# Refining a Two-Helix Minibinder Against an Rrf2 Family Regulator

The target is an Rrf2 family transcriptional regulator from Planctomycetota, possibly shown here as a single domain of the full protein. Rrf2 family proteins typically bind DNA to control gene expression. The binder is a minibinder of 63 residues. Both the structures and the changes in binding described below are computed; none is measured in the laboratory.

Target sequence: MRISAKIHYACIAVLELAAKHDTGTPVQVRKIAHDNGIPSRFLVQILLQLKGAGLVRSVRGAGGGYRLGKAPAEISLAAVMAVIEGPEELASNAEGRSPAASVLMDVWRDLAQRERRALESITLVDLLAQLDARCEPIYDI

Starting design: SEEDFLFLDEDDLDNASLEAFEELIEAFLEQNGEDAGGGSDEEELEQFFEIFDEMWDRFFEAA

The starting design places two helices against the target, with a loop leading into the first and another joining the two. The second helix carries a run of aromatic residues. Phe48, Phe49, Phe52 and Trp56 of the binder lie along the target helix that includes Ser40, Arg41, Val44, Gln45, Leu48 and Gln49. Beside them, the binder's Asp53 and Asp57 both form salt bridges with the target's Arg41.

The first helix combines nonpolar and acidic contacts. The binder's Leu18 packs against the target's Val29, and Phe21 against Val44. Glu19 and Glu23 pair with the target's Arg60, Glu26 pairs with Lys51, and Glu22 hydrogen-bonds to Tyr66. Asn15 hydrogen-bonds to the target's Gln28. Two outlying contacts complete the picture: the binder's Phe5 packs on Tyr9 of the target, while its Glu42 sits near the target's Glu88, a residue of the same charge.

Each candidate below is compared with the reference, the best design so far. At the outset, that is the starting design.

1. The first candidate carries the substitution E2I in the leading loop of the binder. The original Glu2 makes only a glancing contact with the target's Ser4. The change replaces a charged side chain with a branched, nonpolar one. With E2I applied, binding to the target is presumably reduced, and by a large margin, so the reference is kept. The model offers no reliable placement for Ile2, and the slight contact made by Glu2 does not explain so large a loss.

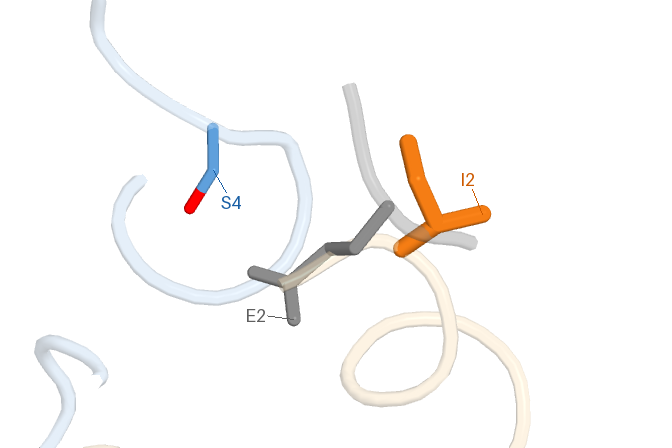
The substitution E2I laid onto the earlier pose, with the old side chain in gray, the new one in orange and the target's Ser4 in blue. Dashes in these pictures mark polar contacts in a single prediction; the text counts only contacts that most of the models share.

2. The second candidate combines S1E, at the start of the chain, with D53Y, in the second helix. Ser1 has no lasting contact with the target, whereas Asp53 forms a salt bridge with the target's Arg41. Here S1E and D53Y are examined together. Binding to the target is predicted to be greatly diminished by the pair, and the reference does not change. Neither new residue is placed with confidence. Tyrosine cannot supply the negative charge that aspartate offers Arg41, which may contribute, but the pair does not show how much each substitution matters.

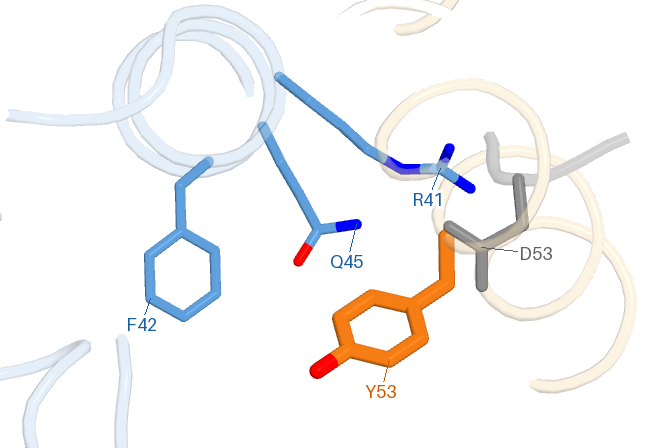
The substitution D53Y laid onto the earlier pose, with the target's Arg41, Phe42 and Gln45.

3. The third candidate makes F52W, exchanging one aromatic residue for a larger one. Phe52 lies in the middle of the second helix and packs against the target's Arg41, Val44, Gln45 and Leu48. The prediction is that F52W strongly disfavors complex formation, and the reference is retained. No trustworthy position emerges for Trp52, so its contacts cannot be described. One plausible reading is that the space filled by phenylalanine does not readily admit the bulkier indole ring.

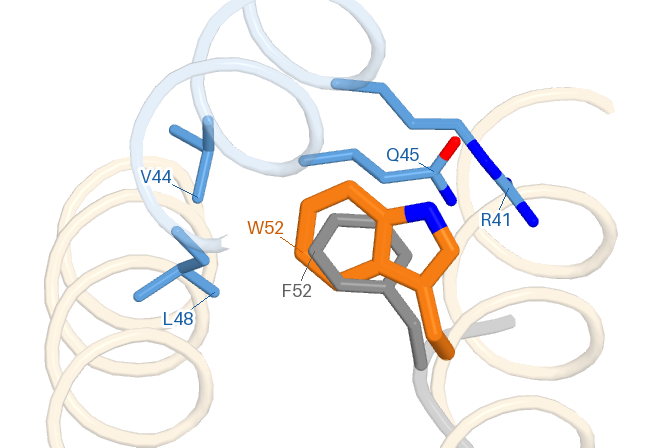
The substitution F52W laid onto the earlier pose, with the target's Arg41, Val44, Gln45 and Leu48.

4. The fourth candidate returns to position 53 with D53T alone. The residue being replaced is again the aspartate that forms a salt bridge with the target's Arg41. Threonine is polar but uncharged. If D53T is made, binding to the target is likely to be poorer, and the candidate is set aside. The model does not settle on a dependable pose for Thr53. The loss is consistent with removing a negative charge that faces an arginine.

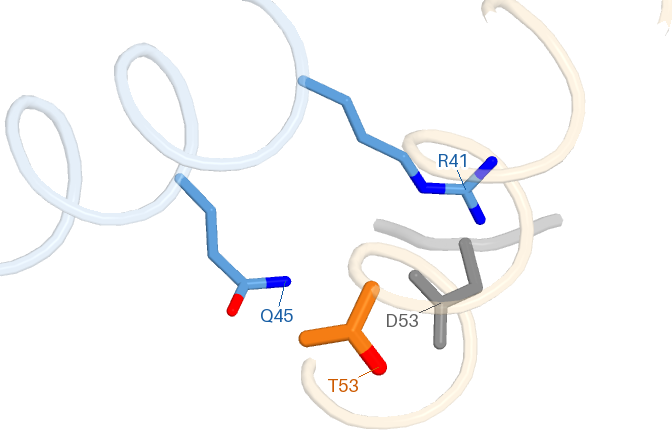
The substitution D53T laid onto the earlier pose, with the target's Arg41 and Gln45.

5. The fifth candidate joins A36L, in the loop between the helices, with L45R, near the start of the second helix. Ala36 lightly touches the target's Leu48, Gln49 and Gly52. Leu45 has similarly light contact with Gln49, Glu85 and Pro87. With A36L and L45R, the predicted affinity of the binder for the target rises by a large margin, and this candidate becomes the new reference.

   Leu36 now packs on the target's Leu48, Lys51 and Gly52. Arg45 stays in light contact with Gln49, Val83, Ile84, Glu85 and Gly86. Elsewhere, the binder's Ser40 gains packing on Pro87, and its Glu42 no longer sits close to the like-charged Glu88. The larger nonpolar side chain at position 36 and the positive charge near Glu85 could both help, but the two substitutions are not tested separately.

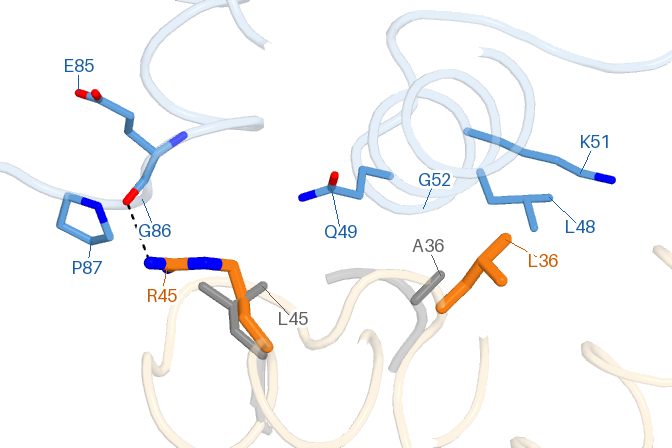
The substitutions A36L and L45R, with the target's Leu48, Gln49, Lys51, Gly52, Glu85, Gly86 and Pro87.

6. The sixth candidate makes F48Y, adding a hydroxyl group to an aromatic ring in the second helix. In the current reference, Phe48 packs on the target's Leu48. For F48Y against the target, the prediction is unfavorable, so the reference stays in place. Tyr48 keeps only a slight contact with Leu48. The added polar group may be poorly suited to a position that faces a leucine.

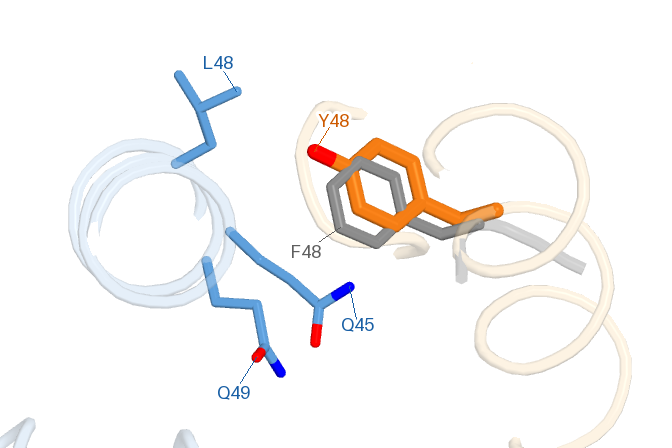
The substitution F48Y, with the target's Gln45, Leu48 and Gln49.

7. The seventh candidate pairs D14E, just before the first helix, with F48H in the second. Asp14 lightly touches the target's Arg30, and Phe48 packs on Leu48. The first substitution preserves a negative charge, while the second replaces a nonpolar ring with a smaller, more polar one. With D14E and F48H applied, binding to the target is presumably much reduced, and neither substitution is carried forward. The model gives no convincing placement for either residue. Histidine's greater polarity may suit Leu48 poorly, though the pair leaves the contribution of D14E unresolved.

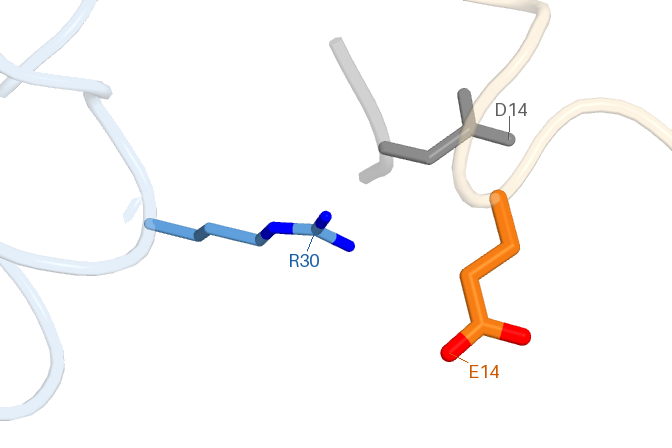
The substitution D14E laid onto the earlier pose, with the target's Arg30.

8. The eighth candidate combines F49Y and D53N, both in the second helix. Phe49 packs on the target's Gln45 and Gln49, and Asp53 forms its salt bridge with Arg41. Here F49Y and D53N are examined as a pair. Binding to the target is predicted to be essentially unaffected by them, and the reference remains the same.

   Tyr49 packs on Lys6, Gln45 and Gln49, and hydrogen-bonds to Lys6, to Gln49 and to the backbone of Ile84. Asn53 exchanges the salt bridge for a hydrogen bond to Arg41. Retaining a polar partner for Arg41 may soften the loss of charge, but the new contacts of Tyr49 could also be compensating for it.

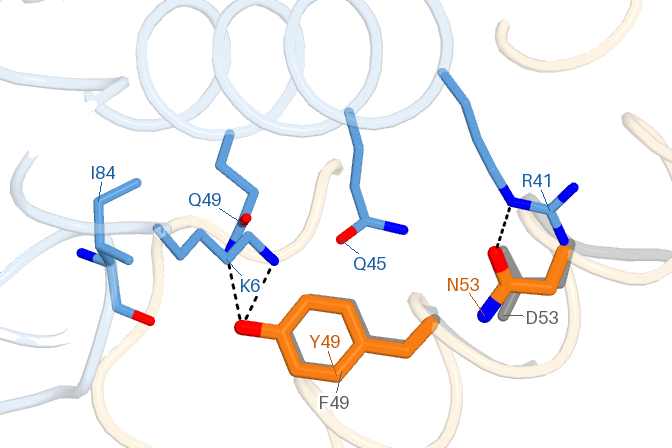
The substitutions F49Y and D53N, with the target's Lys6, Arg41, Gln45, Gln49 and Ile84.

9. The ninth candidate tests F52Y, which keeps an aromatic ring at position 52 but adds a hydroxyl group. Phe52 packs on the target's Arg41, Val44, Gln45 and Leu48. F52Y likely disfavors complex formation, again by a large margin, and the reference is unchanged.

   Tyr52 forms hydrogen bonds to the backbone of Arg41 and Gln45, but packs only on Gln45. The binder's Ile25 gains packing on the target's Leu48. Leu36 shifts its packing to Gln49, giving up Lys51 and Gly52, and Ser40 loses Pro87. The new hydrogen bonds apparently do not repay the lost nonpolar packing around Val44 and Leu48.

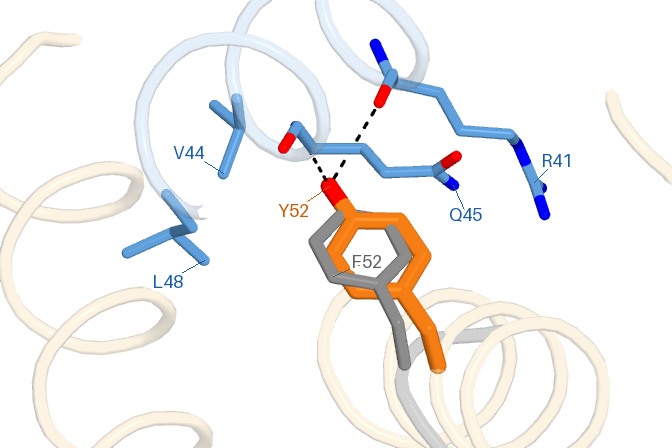
The substitution F52Y, with the target's Arg41, Val44, Gln45 and Leu48.

10. The tenth candidate makes E22A in the first helix, removing both a charge and most of a side chain. Glu22 packs on the target's Leu48 and Tyr66, and hydrogen-bonds to Tyr66. If E22A is made, binding to the target is likely to be better, and the candidate becomes the reference.

    Ala22 only grazes Val44, Leu48 and Tyr66. Nearby, the binder's Asn15 gains hydrogen bonds to the backbone of the target's Val29 and Arg30, along with packing on Arg30. Glu19 loses its packing on Arg60 and its hydrogen bond to the backbone of Gly61, while the binder's Ser40 loses Pro87. Removing a charge from beside nonpolar Leu48 may outweigh the lost hydrogen bond.

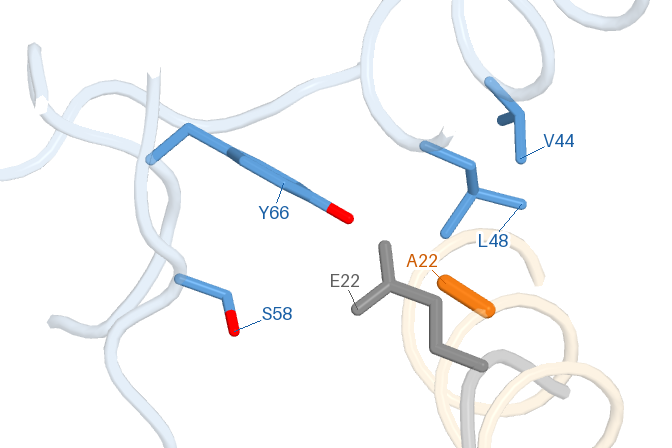
The substitution E22A, with the target's Val44, Leu48, Ser58 and Tyr66.

11. The eleventh candidate makes E10D in the leading loop, shortening an acidic side chain without changing its charge. Glu10 has light contact with the target's Pro39 and Ser40. With E10D, the predicted affinity of the binder for the target stays about where it was, and the reference is not replaced. Asp10 has no lasting contact with the target. The original contact is evidently too slight for its loss to matter much.

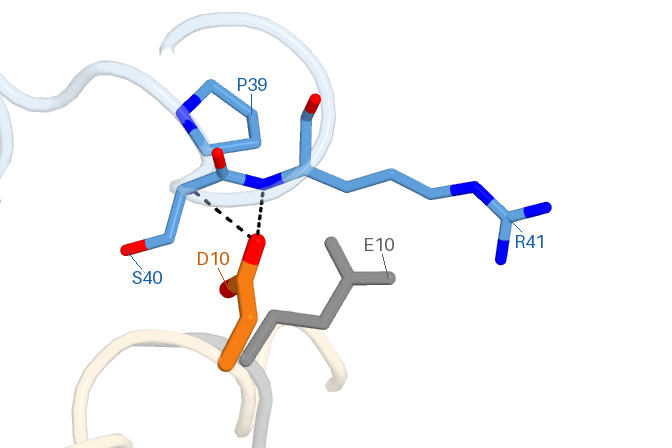
The substitution E10D, with the target's Pro39, Ser40 and Arg41.

12. The twelfth candidate makes E19M in the first helix, replacing an acidic side chain with a long, nonpolar one. In the current reference, Glu19 only brushes the target's Gly64 and Gly65. For E19M against the target, the prediction is favorable, and the candidate is adopted as the new reference.

    Met19 packs on Gly64, Gly65 and Tyr66. The binder's Asn15 gains hydrogen bonds to the backbone of the target's Ala62 and Gly64, and Ala16 now packs on Ala62. A likely reason is that a nonpolar side chain makes better use of this surface than a charged one with no close partner.

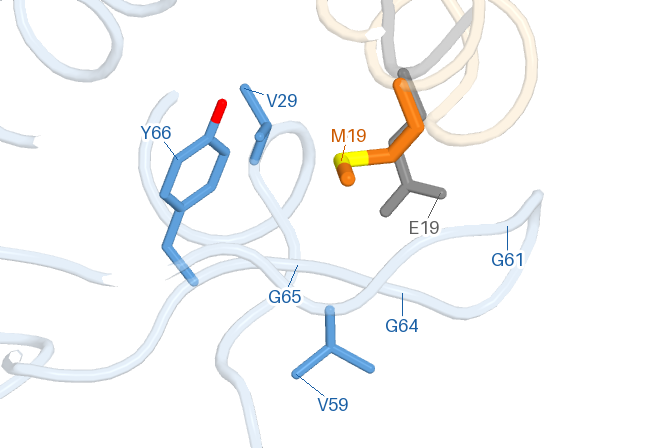
The substitution E19M, with the target's Val29, Val59, Gly61, Gly64, Gly65 and Tyr66.

13. The thirteenth candidate makes G38V in the loop between the helices, adding a nonpolar side chain where there was none. Gly38 makes slight contact with the target's Gln49, Ala53 and Val83. With G38V applied, binding to the target is presumably maintained at much the same level, so the reference is kept. Val38 packs on Gln49 and Gly52, and the binder's Ile25 gains packing on Leu48. The contacts do not show why this additional packing brings no clear benefit.

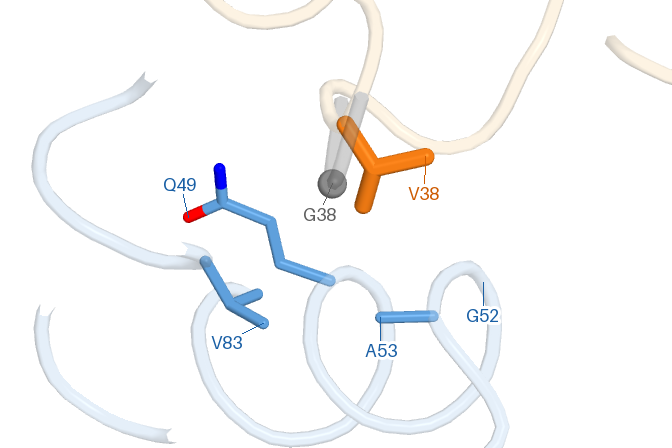
The substitution G38V, with the target's Gln49, Gly52, Ala53 and Val83.

14. The fourteenth candidate makes D57N near the end of the second helix. Asp57 forms a salt bridge with the target's Arg41, a residue that Asp53 also engages. Here D57N is examined alone. Binding to the target is predicted to be largely unaffected by it, and the reference stands. Asn57 hydrogen-bonds to Arg41 in place of the salt bridge. That remaining polar contact, with Asp53 still present, may be enough.

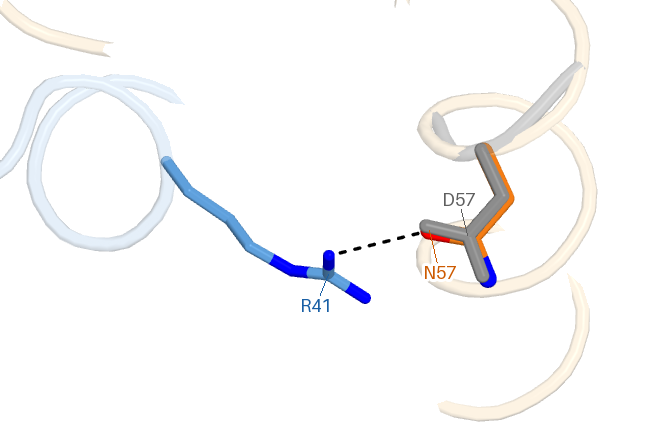
The substitution D57N, with the target's Arg41.

15. The fifteenth candidate combines G38V with W56F. Gly38 has the same light contacts with Gln49, Ala53 and Val83 as before, while Trp56 packs on the target's Ser40, Arg41 and Val44. G38V and W56F together likely disfavor complex formation strongly, and the reference is retained.

    Phe56 still packs on Ser40 and Arg41 but not on Val44, and Val38 has no steady contact. The binder's Leu18 also loses Val44. Leu36 gives up Lys51 and Gly52 for Gln49, while Ile25 gains Leu48. Since G38V alone changes little in the same reference, the loss points to W56F, perhaps because the smaller ring covers less nonpolar surface.

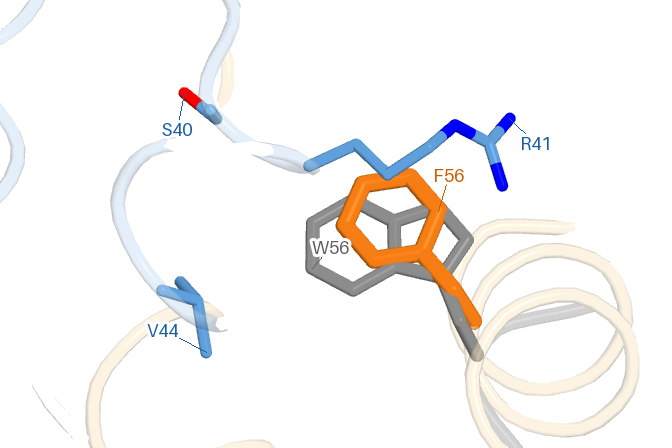
The substitution W56F, with the target's Ser40, Arg41 and Val44.

16. The sixteenth candidate joins D11L and L13E in the leading loop. Asp11 hydrogen-bonds to both the side chain and the backbone of the target's Ser40, and Leu13 lightly touches Arg30 and Ser40. If D11L and L13E are made, binding to the target is likely to be comparable, and the reference does not move. Leu11 has no steady contact, while Glu13 touches the same two residues as lightly as before. The contacts alone do not explain why losing the hydrogen bonds costs so little.

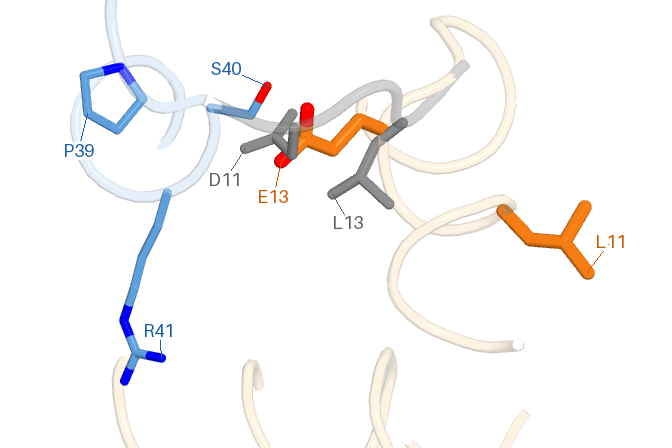
The substitutions D11L and L13E, with the target's Pro39, Ser40 and Arg41.

17. The seventeenth candidate joins D12L and L13I in the same loop. Asp12 forms a salt bridge with the target's Arg30, and Leu13 lightly touches Arg30 and Ser40. With D12L and L13I, the predicted affinity of the binder for the target stays roughly where it was, and the reference is unchanged. Leu12 only grazes Arg30, and Ile13 keeps the light contacts of Leu13. The backbone of the binder's Asp11 gains a hydrogen bond to Arg30, which may partly offset the lost charge pairing.

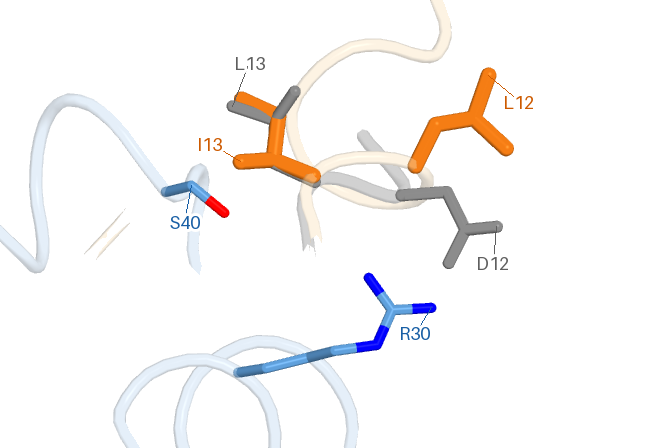
The substitutions D12L and L13I, with the target's Arg30 and Ser40.

18. The eighteenth candidate revisits E10D, now in the reference that carries Met19. Here Glu10 has no steady contact with the target. For E10D against the target, the prediction is no appreciable effect, and the reference is kept. Asp10 also lacks a steady contact, and the charge is the same, so little change is unsurprising.

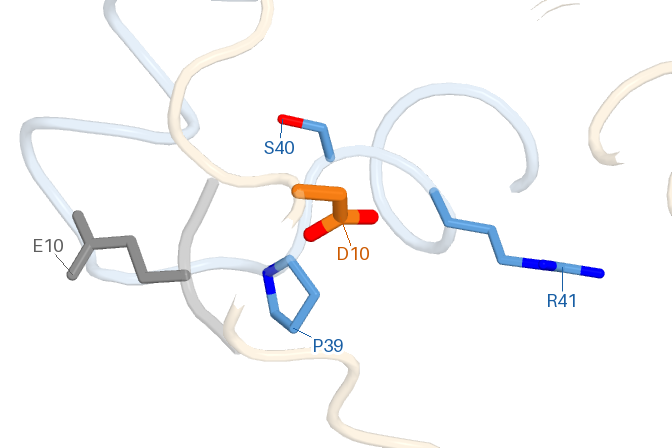
The substitution E10D, with the earlier binder laid onto the new pose and the target's Pro39, Ser40 and Arg41 shown.

The best design overall is the reference established by the twelfth candidate. It differs from the starting design by E19M, E22A, A36L and L45R, and its predicted binding is far better.

Final design: SEEDFLFLDEDDLDNASLMAFAELIEAFLEQNGEDLGGGSDEEEREQFFEIFDEMWDRFFEAA

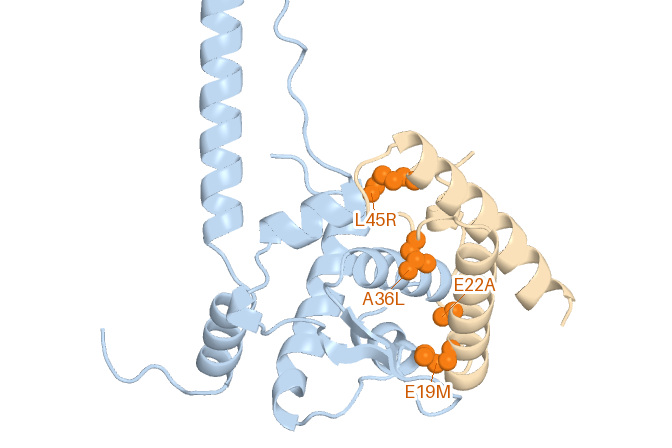
The whole final complex, with the target in pale blue, the binder in pale orange and the side chains that differ from the starting design as orange spheres.

In the final model, Arg45 hydrogen-bonds to the backbone of the target's Val83 and Ile84 and packs on Gly86. Leu36 rests on Lys51 and Gly52, and Met19 on Gly64, Gly65 and Tyr66. Asn15 reaches the backbone of Val29, Arg30, Ala62 and Gly64.

**What this target wants from a binder**

The predictions favor a binder whose second helix lays aromatic side chains along the target helix from Ser40 to Gln49. Position 52 is the most exacting: phenylalanine is preferred, and both tryptophan and tyrosine are predicted to be much worse. Position 48 also favors phenylalanine over tyrosine, and histidine fares badly there in a paired test. Tryptophan appears important at position 56. Position 49 seems more tolerant, since tyrosine is accepted alongside D53N.

Around the target's Arg41, the predictions favor acidic or hydrogen-bonding partners. Asparagine is tolerated at position 57, and at position 53 when paired with F49Y. Threonine at position 53 is predicted to weaken binding, and tyrosine there appears in a much poorer pair.

On the first helix, the predictions favor a small residue at position 22 and a long nonpolar one at position 19, rather than glutamate at either. Leucine at position 36 and arginine at position 45 are favored together, although their separate contributions remain unknown.

The loops are uneven. Position 10 accepts either acidic residue, and valine at position 38 brings no clear gain. Leucine is tolerated at positions 11 and 12 in the pairs tested, so those polar contacts may be less critical than they look. Isoleucine at position 2 is best avoided, though the contacts do not say why. The broader caution is against adding polar groups to the aromatic contacts near Val44 and Leu48, or assuming that every new hydrogen bond or extra contact will improve binding.